The target was a bacterial gluconokinase.

Target sequence: MMAQEQSSKICIIMGVSGSGKSTIGKLLSQELGWQFYDGDDFHPLENVEKMKQGIALNDADREPWLKALRRLIDNLQTQQENGIIACSALKENYRELLQGNDDNIIFIYLQGSFETIRKRLLHREGHFMKENLLNSQLETLETPHNAIVVDISLSPQEMVDKIIAYLQPKFDGYPL

Starting minibinder sequence: SKKFSEFSSSFRKEIYNHIFENLTEYLKSDYGSANEKQVKKDANIFMEYLDTYEYESEEAVIQQVREMLYFIFMD

Folding the sequences together gives this model.
């Protein structure tokens, strides 16, 4: 019997700082048994050094980072493994580069109001600087097309349950 | 040691410009665009926050700015 192997599902969790990308990604990882990857870990050392010097990355700097994330996705798909990646992926052209035309790559946008995200930032060390940028981040954020939108006012477990419901194939009882 | 506001105006302007330019680039590159009026407000708040500390030198201020921007750039 040929094993009809299910296509790998890659879940990319996106949102502004303080929206809960890592928290939700790790909870999903625990419940699904899928490996969690922090997208920021895939920056080349040159990018990390540039940021440590207080210099923002530009689009050219992000090209090798996005290629590394694409390779991670390709490797997972080749190994027939699912994965969860926390990555802002906030510009549409970055999302297109990561997804292409692959319907097995699913974006999840953690959406929250300014006040909800601000309250979460106030309880973290170093929050003052990120809080001050929050309004600029929310005003400039491109609204993602084709992303599953999850409201962060829900509890973390409710958010995870909603994401799992969207990720479950509606044909899970149908053998291939 | 002295407060940030006690450094020369030319140095403080240099710090402001660095912050403004890098916050602008961060928002453009990571979020798609940057609102100039809002970035100016963010940079001024950053400058006020710098004044809550004392520094032994201009180099100490520069290092503090680098650390704060790195914290912002990390997600």
């Amino acid at each position: 019997m040929m094993a009809q192997e299910q296509s790998s599902k890659i879940c990319i969790i996106m949102g502004v700082s303080g929206s809960g990308k890592s928290t939700i990604g790790k909870l999903l990882s625990q419940e699904l048994g899928w490996q969690f990857y922090d997208g920021d870990d895939f920056h080349p050392l040159e990018n990390v050094e540039k940021m440590k010097q207080g210099i923002a990355l530009n689009d050219a700097d992000r090209e090798p980072w996005l290629k590394a994330l694409r390779r991670l996705i390709d490797n997972l798909q080749t190994q027939q493994e699912n994965g969860i990646i926390a990555c802002s992926a906030l510009k549409e052209n970055y999302r297109e580069l990561l997804q292409g035309n692959d319907d097995n790559i699913i974006f999840i946008y953690l959406q929250g109001s300014f006040e909800t995200i601000r309250k979460r930032l106030l309880h973290r060390e170093g929050h003052f600087m990120k809080e001050n940028l929050l309004n600029s981040q929310l005003e400039t954020l491109e609204t993602p097309h084709n992303a599953i939108v999850v409201d962060i006012s829900l509890s973390p477990q409710e958010m995870v349950d909603k994401i799992i419901a969207y990720l479950q194939p509606k044909f899970d009882g149908y053998p291939l | 040691s002295k407060k940030f506001s006690e450094f020369s105006s030319s140095f403080r302007k240099e710090i402001y410009n660095h912050i403004f330019e890098n916050l602008t680039e961060y928002l453009k590159s990571d979020y798609g665009s940057a609102n100039e009026k809002q970035v100016k407000k963010d940079a001024n708040i950053f400058m006020e926050y710098l004044d809550t500390y004392e520094y032994e030198s201009e180099e100490a201020v520069i290092q503090q700015v680098r650390e704060m921007l790195y914290f912002i750039f990390m997600d």

All structures and outcomes described here were computed, and none of the statements about binding has been checked by experiment.

The first design carried Y16F in helix 1 of the binder and ranked level with the starting sequence. Neither tyrosine nor phenylalanine kept any lasting contact with the target, so removing the hydroxyl had little to disturb.

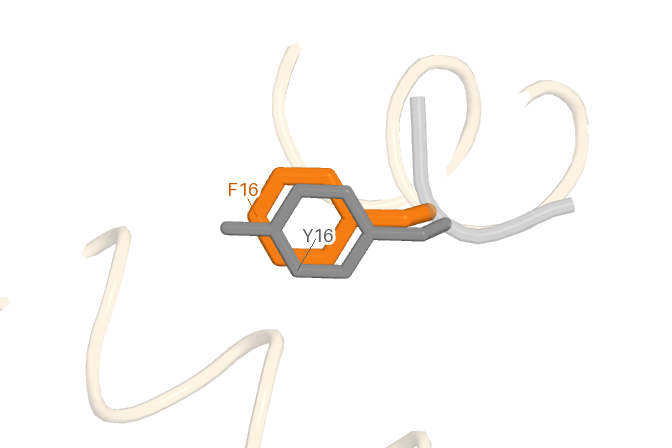
Y16F, with the old side chain in gray and the new in orange; target residues, blue in these close-ups, are too distant to appear here. In every panel, a dashed line is a polar contact in that particular model; the text goes by what most predictions agree on, which may be fewer bonds.

S29N, further along helix 1, also left predicted binding unchanged. Like serine, asparagine hydrogen-bonded to the backbone of target L57, lay against target N58 and bonded through its own backbone to target Y94, although it lost contact with target R62. One small polar side chain apparently could stand in for another.

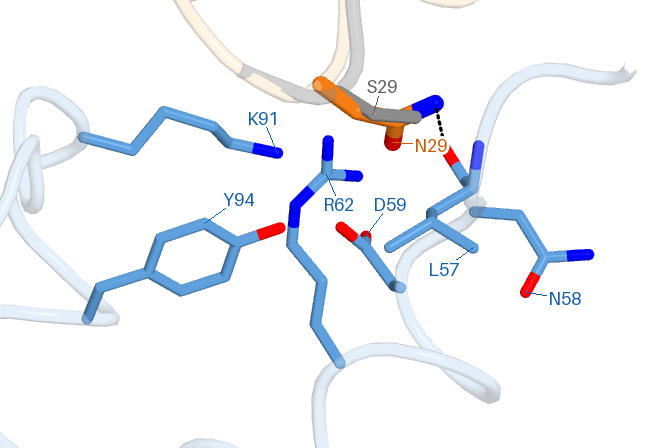
S29N beside target L57, N58, R62 and Y94.

In helix 2, Q38K made no appreciable difference to the ranking. Glutamine had rested against target N135 and S136, whereas lysine formed a salt bridge with target E139. The new charge pair may simply have compensated for the contacts it replaced.

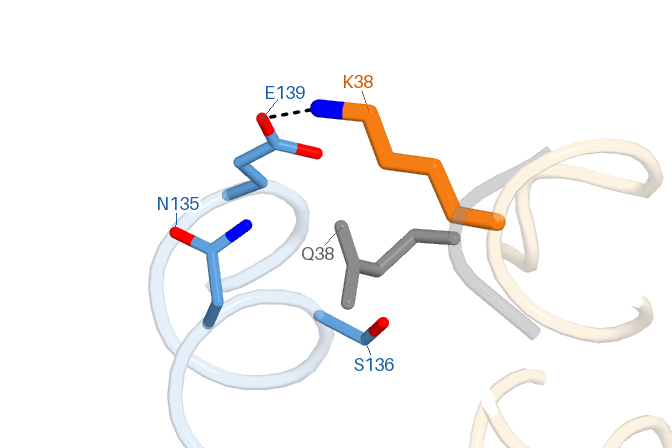
Q38K with target N135, S136 and E139.

Q38Y, at the same position, was likewise neutral. The ring lay against target S136 and E139, while binder M74 traded a backbone hydrogen bond to target K130 for contact with target D40. With amide, charged and aromatic side chains ranking alike, position 38 appeared permissive.

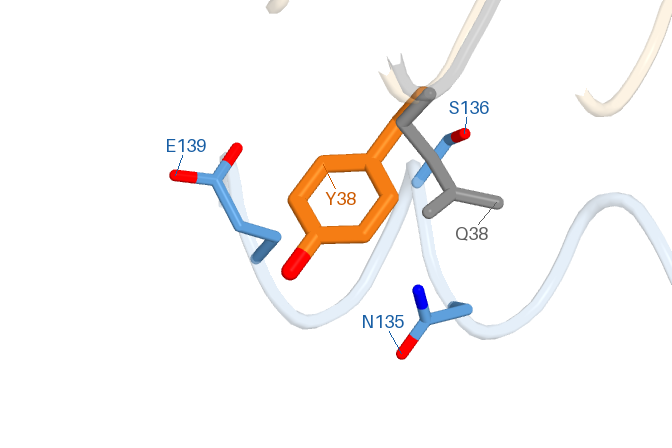
Q38Y near target N135, S136 and E139.

The helix 1 substitution H18Y was predicted to bind more weakly. Histidine had hydrogen-bonded to the backbone of target G54, and tyrosine kept that bond while also reaching the backbone of target Q53. These contacts did not explain the decline, though the larger ring may have fitted less comfortably against the loop.

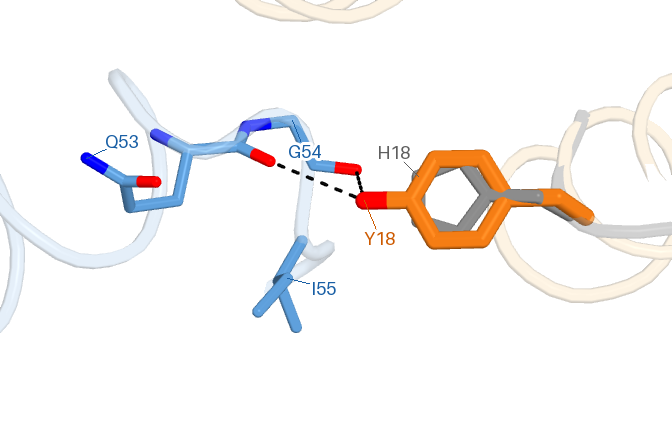
H18Y next to target Q53, G54 and I55.

Combining Y26R in helix 1 with R66L in helix 3 gave a design that ranked far lower. Binder Y26 had only grazed target A56, L133 and Q137, while binder R66 had lain against target Q53 and hydrogen-bonded to it. The new complex could not be modelled reliably. Either a charge introduced near hydrophobic residues or the loss of the bond to Q53 could have been responsible, but the substitutions were not tested separately.

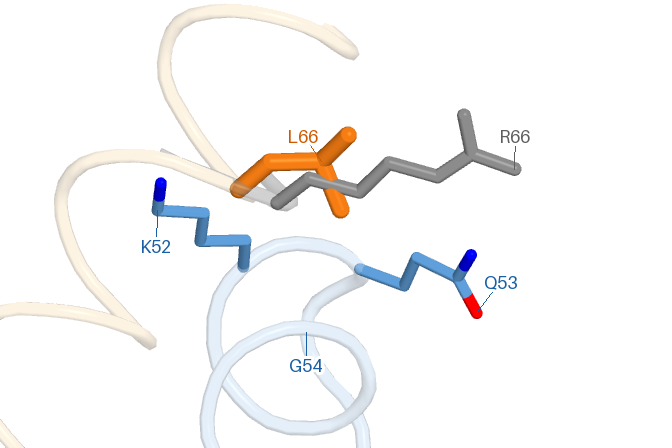
R66L with target K52, Q53 and G54.

With F73V, in helix 3, predicted binding was far weaker. The phenylalanine ring had covered target M51, G54, I55 and A56, a largely nonpolar patch where a helix gives way to a loop. The valine design had no dependable placement on the target, which suggested that a short hydrophobic side chain could not fill this site.

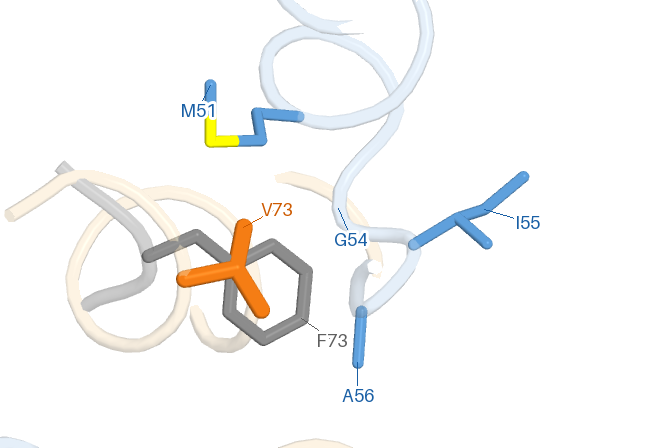
F73V at target M51, G54, I55 and A56.

The helix 1 pair S29I and D30Q ranked alongside the current lead, still the starting sequence. Isoleucine gave up the hydrogen bonds of serine but touched target N58, D59, R62 and Y94. Glutamine replaced the aspartate's salt bridge to target R62 with hydrogen bonds to that residue and to the backbone of target S88. Binder E25 and L27 also lost contacts, and the gains and losses seemed to balance.

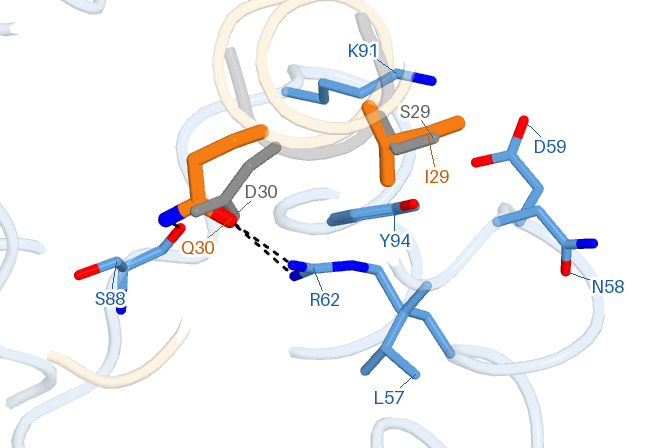
S29I and D30Q among target L57, N58, D59, R62, S88 and Y94.

E25Q, also in helix 1, was expected neither to help nor to hurt. Glutamine stayed against target A56 and N58 and added a hydrogen bond to the backbone of target L57. The negative charge thus seemed unnecessary, and the extra bond brought no evident benefit.

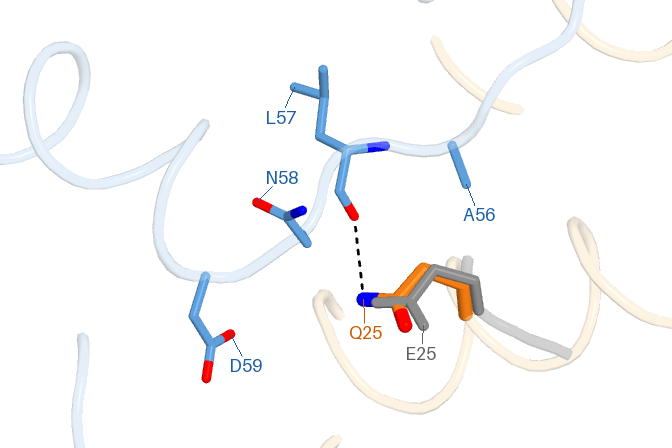
E25Q beside target A56, L57 and N58.

The design with F71K in helix 3 ranked higher and became the current lead. Phenylalanine had lain against target G126, M129 and K130, whereas lysine held no persistent contact, and the backbone bond from binder M74 to target K130 disappeared as well. The contacts therefore did not account for the gain. Possibly a flexible, charged side chain suited this edge of the interface better than a bulky ring.

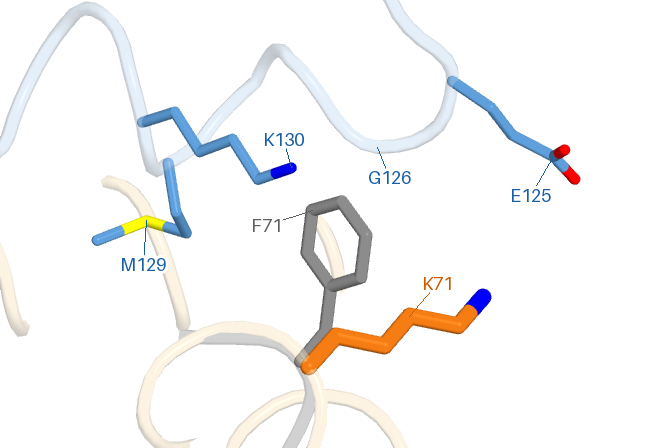
F71K near target E125, G126, M129 and K130.

Added to that design, L27F in helix 1 was predicted to bind more tightly and was carried forward. Leucine had touched target S136 and Q137, and phenylalanine extended this coverage to L133 and T140 on the same target helix. The broader ring plausibly filled the surface more completely. Elsewhere, binder K71 formed a salt bridge with target E125 and binder M74 met target D40, while binder L23 and I72 lost contact with target L133 and M129, respectively.

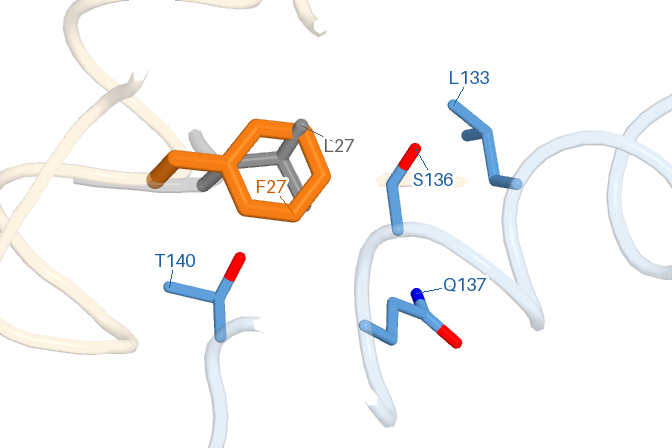
L27F against target L133, S136, Q137 and T140.

S29Q together with D30E did not shift predicted binding from that of the current lead. In place of serine's bond to the backbone of target L57, the longer glutamine hydrogen-bonded to target D59, K91 and Y94, and glutamate preserved the salt bridge with target R62. Binder K28 lost its backbone bond to target K91. The richer network may have offered little because such polar groups are also well satisfied by water.

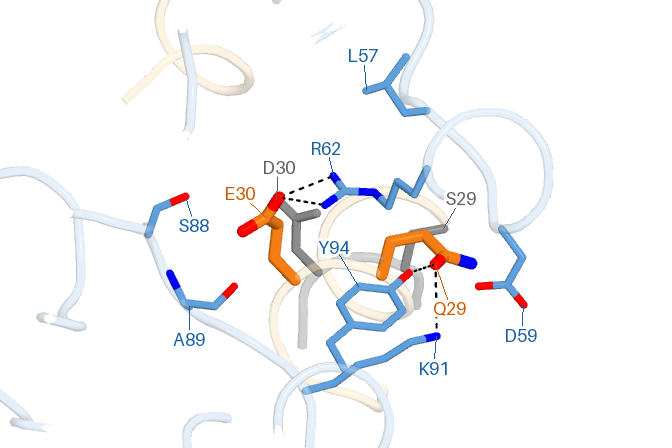
S29Q and D30E with target L57, D59, R62, K91 and Y94.

D30Y alone also ranked about the same. Tyrosine exchanged the salt bridge for close contact with target R62, W65, S88 and Y94, and the links from binder K28 to target K91 and from binder K71 to target E125 were lost. An acid at position 30 therefore appeared dispensable.

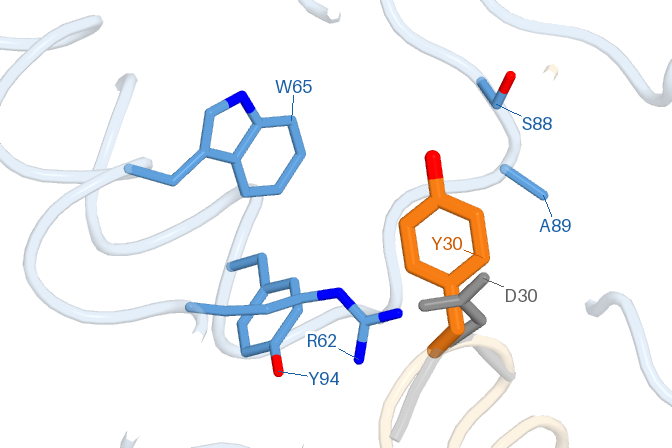
D30Y among target R62, W65, S88 and Y94.

F73K was expected to hurt binding severely. Lysine still reached target M51 and A56 and hydrogen-bonded to the backbone of target I55, but it no longer lay across G54 and I55 as the ring had. Taken with the valine result, this suggested that the patch needed a broad nonpolar face, which neither a short branch nor a slender charged chain supplied.

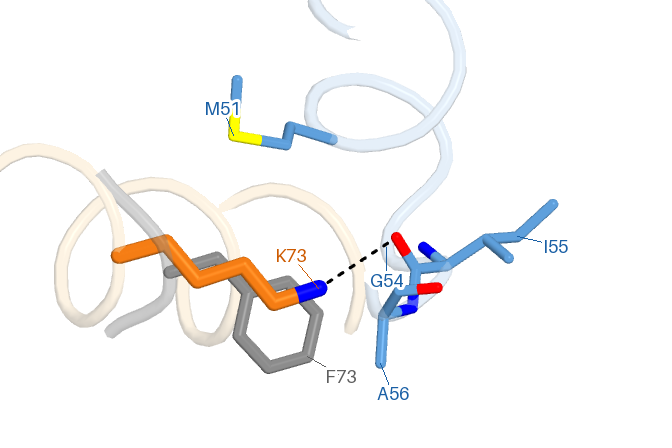
F73K at target M51, G54, I55 and A56.

Reversing a charge in helix 1 with K28E left the ranking where it was. Both residues hydrogen-bonded to target K91 through the binder's backbone, an interaction that would be largely indifferent to the side chain.

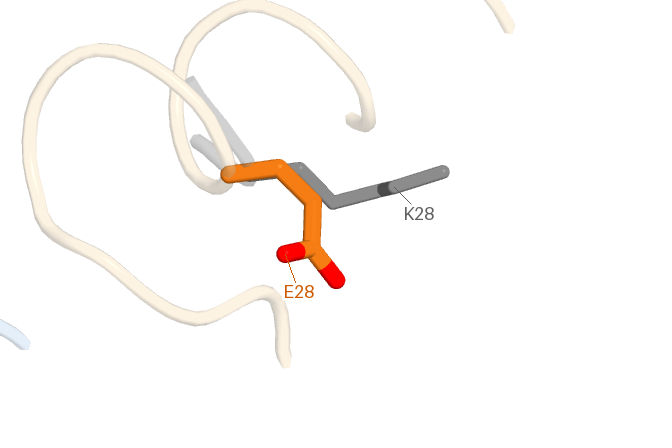
K28E, with no target residue near enough to be drawn.

Predicted binding was stronger with D30A in helix 1 and I45A in helix 2, and this design became the current lead. A30 gave up the salt bridge and only brushed target R62, A89, L90 and K91, while A45 kept just a trace of isoleucine's contact with target N132. Smaller side chains may have let the helices settle more easily, and alanine favors helical structure, but the contacts gave no clear explanation and neither substitution could be credited alone.

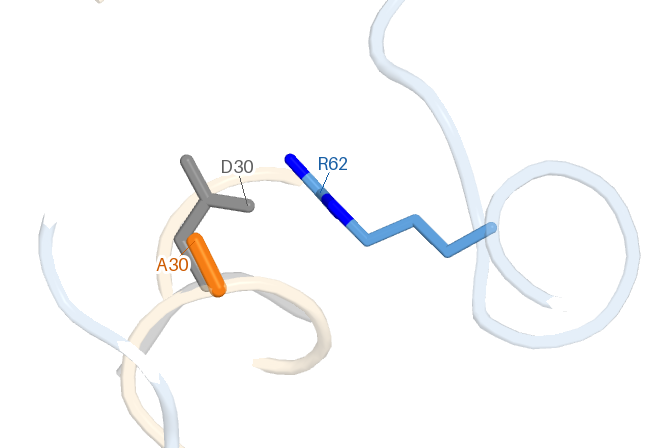
D30A beside target R62.

On this background, E25L ranked no differently. Glutamate had rested against target A56 and N58, whereas leucine made only glancing contact with target A56 and L57. As with glutamine, the side chain at position 25 seemed to contribute little.

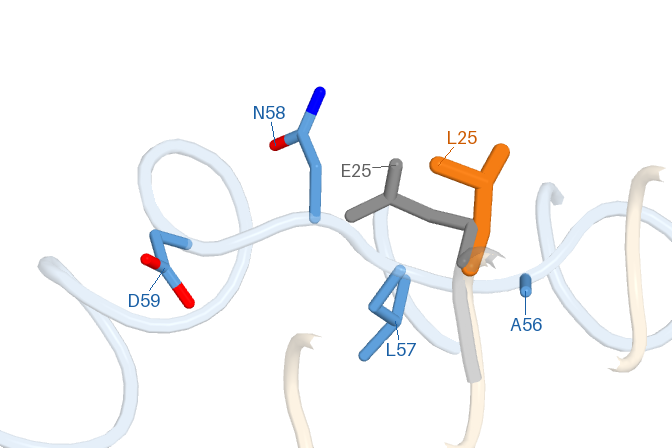
E25L near target A56, L57 and N58.

Y31I in helix 1, combined with Y70R in helix 3, ranked lower than the current lead. Isoleucine retained the tyrosine's contacts with target T140 and L141 but lost those with A89 and Q137. Arginine still lay against target M51 and K52, and binder M74 parted from target D40. Reduced coverage at position 31 was one plausible cause and a positive charge beside target K52 another, but the design did not distinguish them.

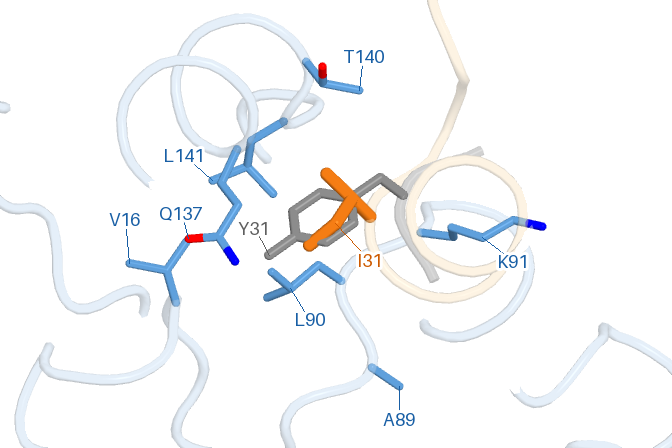
Y31I with target A89, Q137, T140 and L141.

The best design overall thus carried L27F, D30A, I45A and F71K. It ranked far higher than the starting sequence, and its interface was predicted with confidence.

Final sequence: SKKFSEFSSSFRKEIYNHIFENLTEYFKSAYGSANEKQVKKDANAFMEYLDTYEYESEEAVIQQVREMLYKIFMD

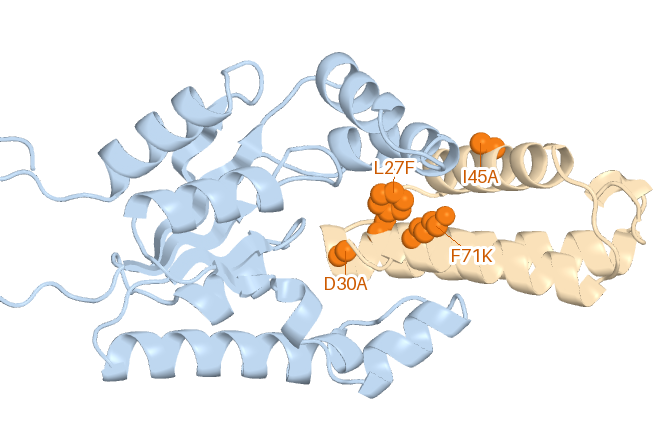
The final complex, with the target in pale blue, the binder in pale orange and the substituted side chains as orange spheres.

For this target, the predictions favored aromatic side chains on two surfaces. Binder F73 covered target M51 and G54 to A56, flanked by hydrogen bonds from binder H18 and N22 to the loop's backbone and from binder R66 to target Q53. Binder F27 and Y31 lay along the stretch from target S136 to L141, where phenylalanine at 27 outranked leucine. Retaining binder Y26, Y31, R66 and Y70 was also favored, although the evidence came only from paired substitutions.

Elsewhere in the binder, the predictions preferred lysine to phenylalanine at 71 and favored alanines at 30 and 45 as a pair, while positions 16, 25, 28, 29 and 38 tolerated every replacement tried. They argued against a small or charged residue at 73, against tyrosine at 18, and against assuming that an added hydrogen bond or salt bridge would by itself strengthen predicted binding.